# Side-chain replacements in a minibinder against an Actinomycetes heme-binding protein

The target was a heme-binding protein from Actinomycetes.

Target sequence: MLTMAGLKRPDYLWISILIDVAKAEARDLGVALSFAVVDADAHLLYFERQPEAPLFSCALSQDKAFTAARTGRSTADWSDLLEDCLVLPGDATTVERFLPLPGGEPIALSGRTMGALGVAGGTSRQDAAVALSAVSSLKVLDDGA

Starting binder sequence: SKKLRKAVKSFLDTKYDELEAQIKTEQDLWAVFFPLIKLIKKVIKNADPEGKKDIAEVVFAFMKRKLEEFDARNSQ

Folding the sequences together gives this model.
């Protein structure tokens, strides 16, 4: 069992829980994914590509996490909003690291902004479901403490 | 198309200026972008693909410009 209580960085526990839930959800869906966690300033805290996750999922998971953290919104919400605008990749890339594709979720625990989780490698629906499930489960555990 | 691009750009700039004083952080800026783009989406709901492409260019250029202006303002 992983515990951060006796370590110099107790904030690792919430990342460990988050990733454990995300992996369990990925396993239930039968997909291999990449996961990225960033802090409130969108600096990378954790990255993992599962063995069979497609290589393109590495960059996408990180950009989804970055986008969710910097905007304070789920990238699924941005995706729904920009559905008709997403057909212009050239202009979309001129906004640095703004990736409005489902699978990025901001993380707040007890009203504190912690950062965001990014998930990539499945379908958009799978990526979104895994990210939301992991963040929601972490929030439920935190609320119960 | 050119006339529509100009109208949308002018609309976005005008509405942004009304809210600029309330923007303290980058997240505030994104919180302003979201409802403004939502309004534009309603306007272009029935536009053809070329019209939607034109407006998407205006929207992304607007976001880029305002983010750059925000960064410049807060780095001085």
């Amino acid at each position: 069992m992983l515990t951060m209580a006796g370590l110099k960085r107790p904030d690792y526990l919430w990342i460990s829980i988050l990733i454990d839930v995300a992996k369990a959800e990925a396993r239930d869906l039968g997909v291999a994914l990449s996961f990225a966690v960033v802090d409130a300033d969108a600096h990378l805290l954790y990255f993992e590509r599962q063995p069979e996750a497609p290589l393109f999922s590495c960059a996408l998971s990180q950009d989804k996490a970055f986008t969710a953290a910097r905007t304070g919104r789920s990238t699924a919400d941005w995706s729904d909003l920009l559905e008709d605008c997403l057909v212009l990749p050239g202009d979309a890339t001129t906004v640095e690291r703004f990736l409005p594709l489902p699978g990025g979720e901001p993380i707040a625990l007890s009203g504190r902004t912690m950062g965001a989780l990014g998930v990539a490698g499945g379908t958009s629906r799978q990526d979104a479901a895994v990210a939301l499930s992991a963040v929601s489960s972490l929030k439920v555990l935190d609320d119960g403490a | 198309s050119k006339k529509l691009r100009k109208a949308v750009k002018s609309f976005l700039d005008t509405k942004y200026d009304e809210l600029e004083a309330q923007i303290k952080t980058e997240q505030d800026l994104w919180a302003v972008f979201f409802p403004l783009i939502k309004l534009i989406k309603k306007v272009i709901k029935n536009a053809d693909p070329e019209g939607k492409k034109d407006i998407a260019e205006v929207v992304f250029a607007f976001m880029k410009r305002k983010l750059e202006e925000f960064d410049a303002r807060n780095s001085q």

All structures and binding outcomes described here were computed, not measured.

(1) When it came to K38F, predicted binding became much worse than in the starting design, which served as the first reference. Lys38, in binder helix 2, had rested against target Leu81, whereas the variant could not be placed reliably. Phenylalanine can suit a leucine neighbour, but this site may have needed lysine's flexibility or charge.

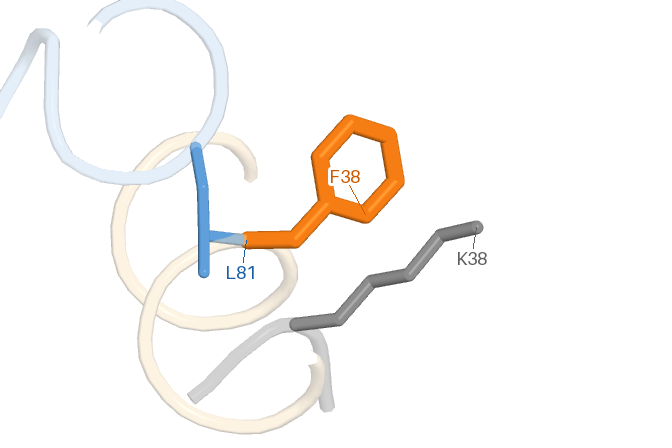
K38F overlaid on the reference pose near target Leu81, with the old side chain gray, the new one orange and target residues blue. Only one of the repeated predictions is pictured each time, with dashes for its possible hydrogen bonds; some don't hold up in repeat predictions, and the text doesn't count them.

(2) With E26P and Q27L in helix 2, affinity was expected to fall sharply. Binder Glu26 had formed a salt bridge with target Arg70, while binder Gln27 had hydrogen-bonded to the target's Ala69 backbone and lain against Thr71. No dependable binding mode emerged. Neither new side chain could supply those polar interactions, although the effects of the two replacements were not separated.

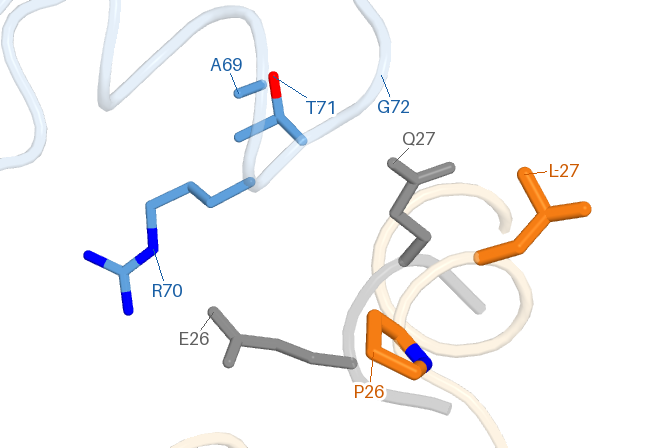
E26P and Q27L overlaid on the reference pose, with target Ala69, Arg70, Thr71 and Gly72.

(3) Introducing Q27D alone greatly lowered predicted binding and left the binder's position uncertain. Aspartate is shorter than glutamine and lacks its amide donor, so it probably could not maintain the hydrogen bond to the backbone of target Ala69.

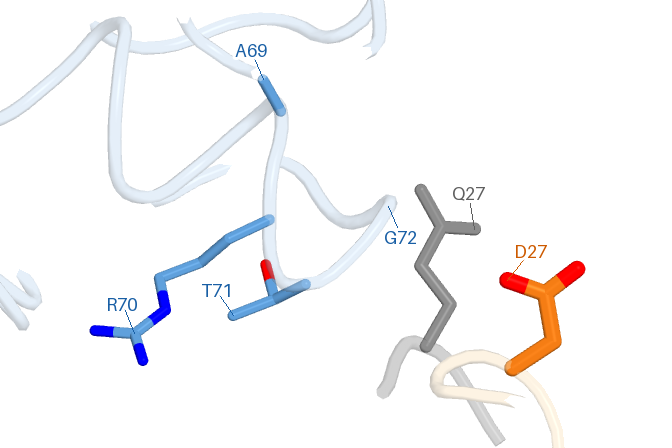
Q27D overlaid on the reference pose beside target Ala69 to Gly72.

(4) The prediction for A56G with Q76N was stronger binding. Ala56, in binder helix 3, had sat against target Cys85, which Gly56 only grazed. Binder residue 76, in the terminal loop, made no lasting target contact in either form. These contacts did not explain the gain, and neither replacement was tested alone. Both were carried forward in the new reference.

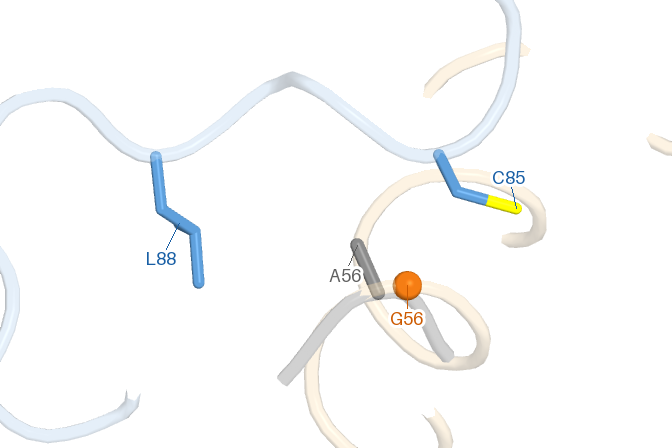
A56G with target Cys85 and Leu88.

(5) For K38D with M63S, modelled binding became far worse. Binder Lys38 had leaned on target Leu81, and Met63 in helix 3 had brushed target Val95 and Phe98. The variant had no reliable placement. Both replacements shortened a side chain, possibly removing cover from these nonpolar target residues.

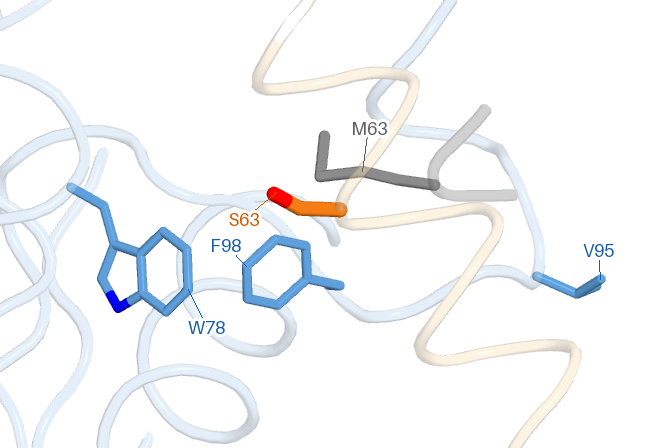
M63S with target Trp78, Val95 and Phe98.

(6) In the case of Q27M and K52F, affinity was expected to decrease steeply. Binder Gln27 had engaged the target's Ala69 backbone, Thr71 and Gly72, while Lys52 in helix 3 had formed a salt bridge with target Asp84. No convincing complex was obtained, plausibly because hydrophobic side chains could replace neither the hydrogen bond nor the charge pair.

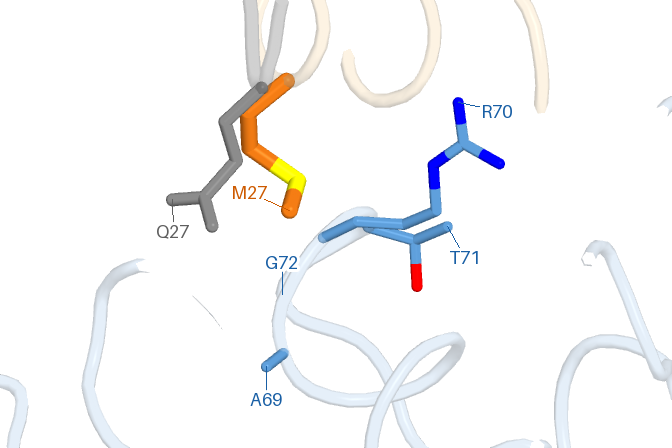
Q27M overlaid on the reference pose beside target Ala69 to Gly72.

(7) Introducing F34Y in helix 2 and E57H in helix 3 lowered predicted binding substantially. Tyr34 met the same target residues as Phe34: Arg73, Asp77, Trp78 and Leu81. Binder position 57 exchanged faint contacts with target Leu88 and Thr93 for one with Asp91, and binder Phe60 lost its packing against Thr93. That loss or a poorly accommodated tyrosine hydroxyl may have contributed, but the contacts did not settle the cause.

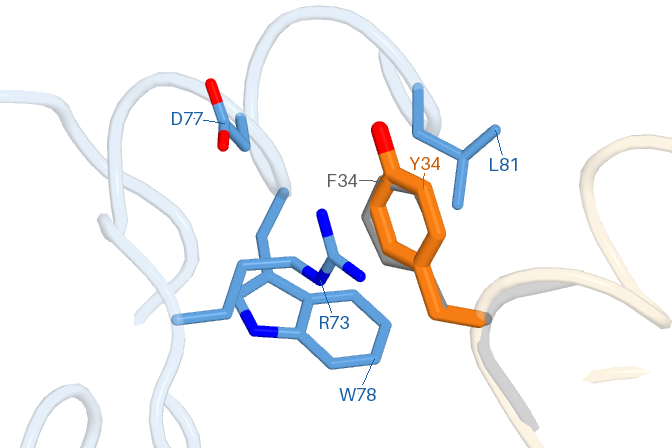
F34Y with target Arg73, Asp77, Trp78 and Leu81.

(8) K52E and A61K, both in helix 3, were predicted to weaken binding severely. Binder Lys52 had paired with target Asp84, and binder Ala61 had only skimmed target Thr93. The variant's position could not be established. Repulsion between the new glutamate and Asp84 was a plausible cause, though the bulkier Lys61 could also have interfered.

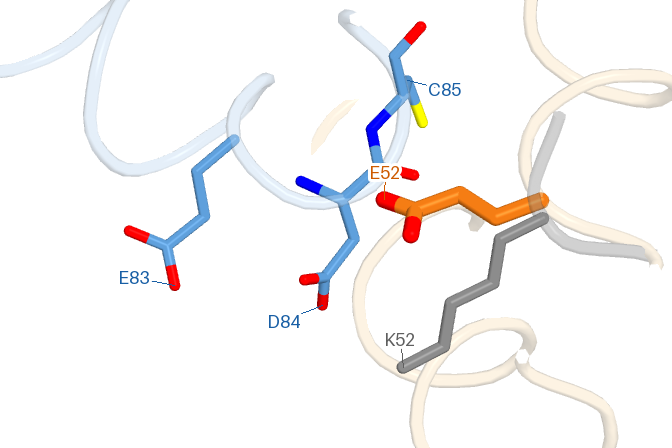
K52E overlaid on the reference pose, with target Glu83, Asp84 and Cys85.

(9) When it came to W30Y in helix 2, computed binding became much worse. Trp30 had nestled among target Arg70, Thr71, Trp78 and Phe98. The variant adopted a different pose, in which Tyr30 lay against target Leu60 and Leu101 and hydrogen-bonded to Ser124. This suggested that the large indole ring had anchored the original arrangement in a way the smaller phenol could not.

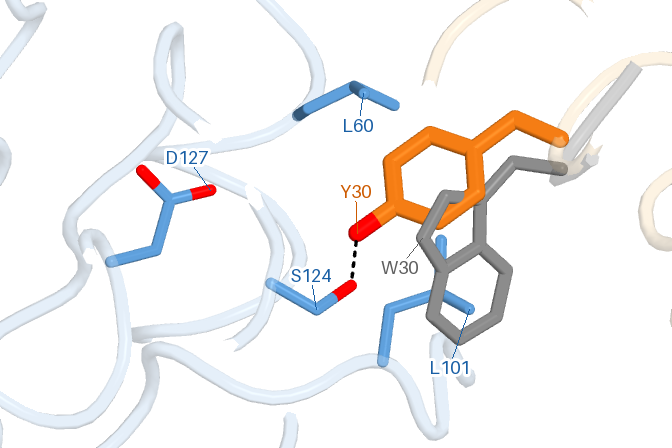
W30Y with target Leu60, Leu101, Ser124 and Asp127, the reference binder overlaid on the variant's pose.

(10) With Q27E, affinity was expected to decrease. Binder Glu27 lost the hydrogen bond to the target's Ala69 backbone and made only glancing contact with Arg70, Thr71 and Gly72. The salt bridge from binder Lys52 to target Asp84 also disappeared. Glutamate has glutamine's length but cannot donate a hydrogen bond when charged, which pointed to the amide as the useful feature; leucine, aspartate and methionine had all lacked it too.

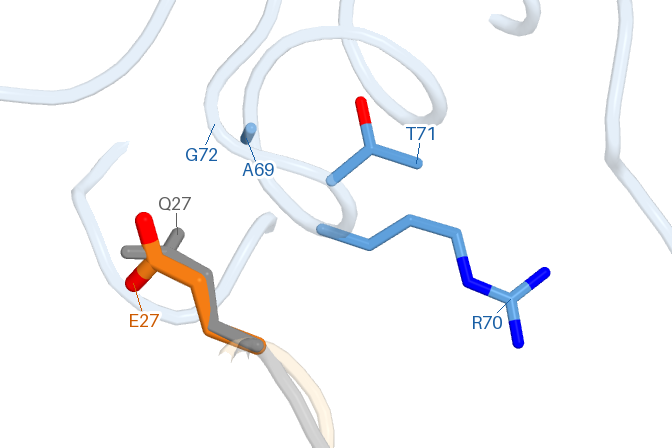
Q27E with target Ala69, Arg70, Thr71 and Gly72.

(11) Introducing A61R and K64Y into helix 3 sharply reduced predicted binding. Arg61 made no persistent target contact, while Tyr64 settled against target Thr94 and Val95, which Lys64 had only brushed. Binder Glu26 also gained packing against target Arg70. However, binder Lys52 lost its salt bridge to target Asp84 and binder Phe60 its packing with target Thr93, losses that may have outweighed the gains.

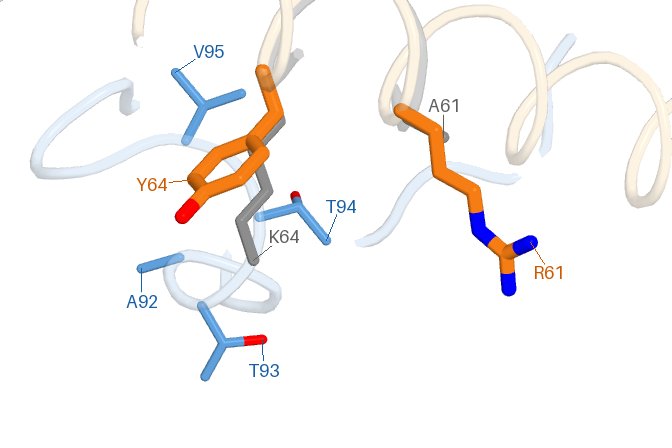
A61R and K64Y with target Ala92, Thr93, Thr94 and Val95.

(12) The prediction for F60H with K64I, both in helix 3, was far weaker binding. Phe60 had pressed against target Leu82, Thr93 and Phe98, whereas Lys64 had made only marginal contacts. No trustworthy pose resulted. A polar histidine probably suited this largely hydrophobic patch poorly, although its effect was not isolated.

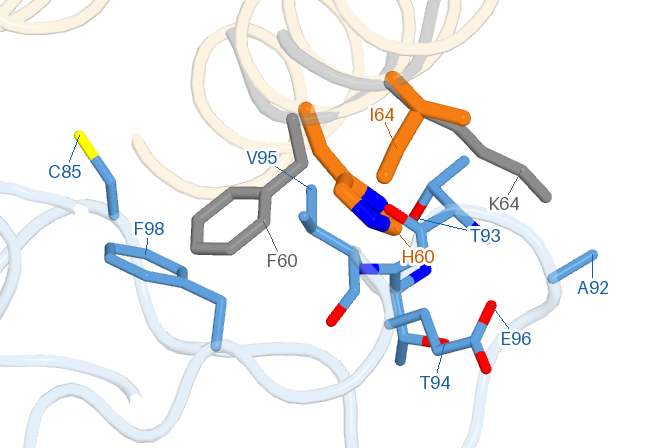
F60H and K64I overlaid on the reference pose, with target Cys85, Ala92 to Glu96, and Phe98.

(13) For F34H with K52V, modelled binding deteriorated greatly. The binder took up another pose, with His34 making no steady contact and Val52 lying against target Leu86. The phenyl ring beside target Trp78 and Leu81 and the charge opposite target Asp84 had been removed together, so either loss could have caused the shift.

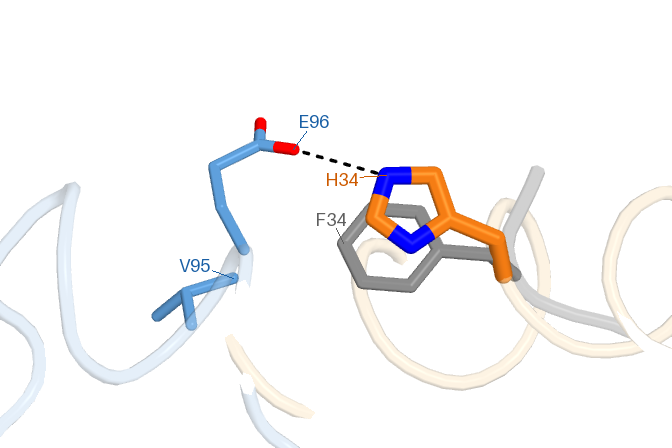
F34H with target Val95 and Glu96, the reference binder overlaid on the variant's pose.

(14) In the case of E26Y and K53M, affinity was expected to drop steeply. Binder Glu26 had paired with target Arg70, while Lys53 in helix 3 had scarcely reached target Val87 and Leu88. The variant could not be positioned with confidence. Loss of the salt bridge seemed the likelier cause, but K53M could not be excluded.

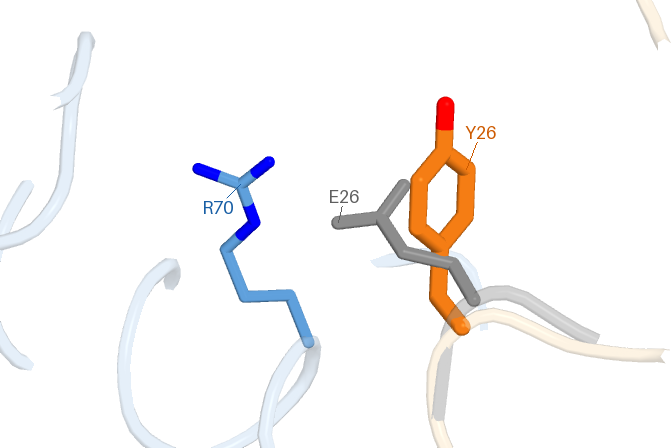
E26Y overlaid on the reference pose beside target Arg70.

(15) Introducing E26K alone greatly lowered predicted binding. Lys26 formed a salt bridge with target Glu96 but placed its positive charge against target Arg70, and binder Asp71 approached the like-charged Glu96. Binder Lys41 and Lys52 gained contact with target Cys85, while binder Ile37 lost target Leu82 and Lys52 lost target Asp84. Together with designs 2 and 14, this suggested that Arg70 needed an acidic partner.

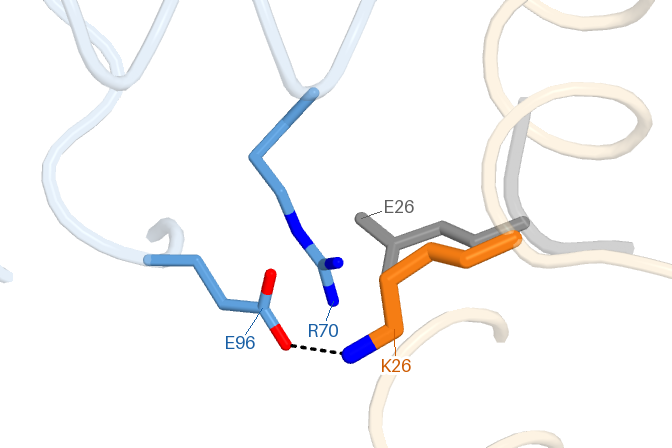
E26K with target Arg70 and Glu96.

(16) V59I, in helix 3, was predicted to strengthen binding. Val59 had made no lasting target contact, and Ile59 just reached target Leu82. In helix 2, Lys41 gave up its hydrogen bond to the target's Asp80 backbone and its packing against Leu81, gaining a salt bridge with Asp84 and contact with Cys85. The added carbon may therefore have acted mainly by adjusting the surrounding fit. The replacement was kept.

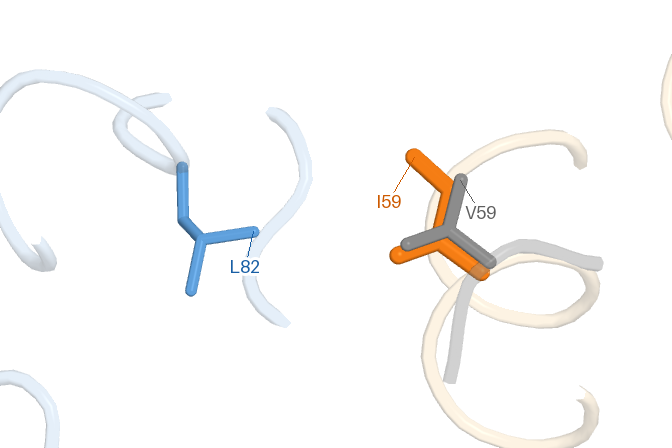
V59I with target Leu82.

Design 16, carrying A56G, V59I and Q76N, was the best overall. Its predicted binding was far better than that of the starting design, and its interface was modelled with confidence.

Final sequence: SKKLRKAVKSFLDTKYDELEAQIKTEQDLWAVFFPLIKLIKKVIKNADPEGKKDIGEVIFAFMKRKLEEFDARNSN

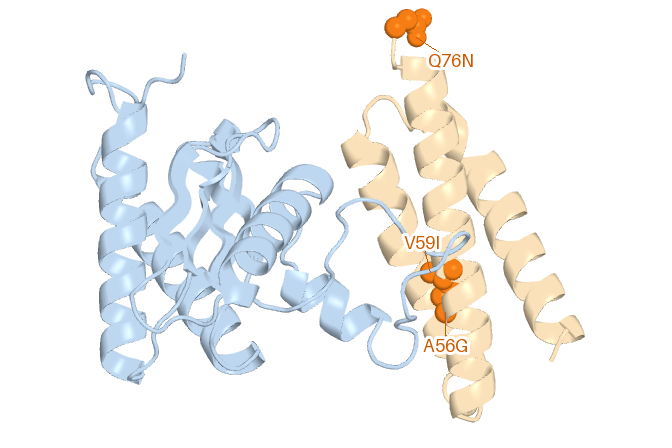
The final complex, with the target pale blue, the binder pale orange and side chains that differ from the start as orange spheres.

The predictions favored an aromatic core on the binder: Trp30 against target Trp78, Val95 and Phe98; Phe34 against target Trp78 and Leu81; and Phe60 against target Leu82, Leu86, Val87, Thr93 and Phe98. Binder Ile37, Lys38 and Met63 extended this packing. Around the core, they favored an acid at binder position 26 for target Arg70, glutamine at 27 for the target's Ala69 backbone, and lysines at 41 and 52 for the target loop bearing Glu83 and Asp84. Binder Lys64 added a hydrogen bond to the backbone of target Asp91.

Predicted gains came from small changes outside the core, namely isoleucine at 59 and glycine at 56 together with asparagine at 76. The predictions argued against reversing the charge at 26, removing the amide at 27, shrinking Trp30 or replacing Lys38. On the less direct evidence of paired replacements, they also disfavored more polar rings at 34 and 60 and loss of the positive charge at 52.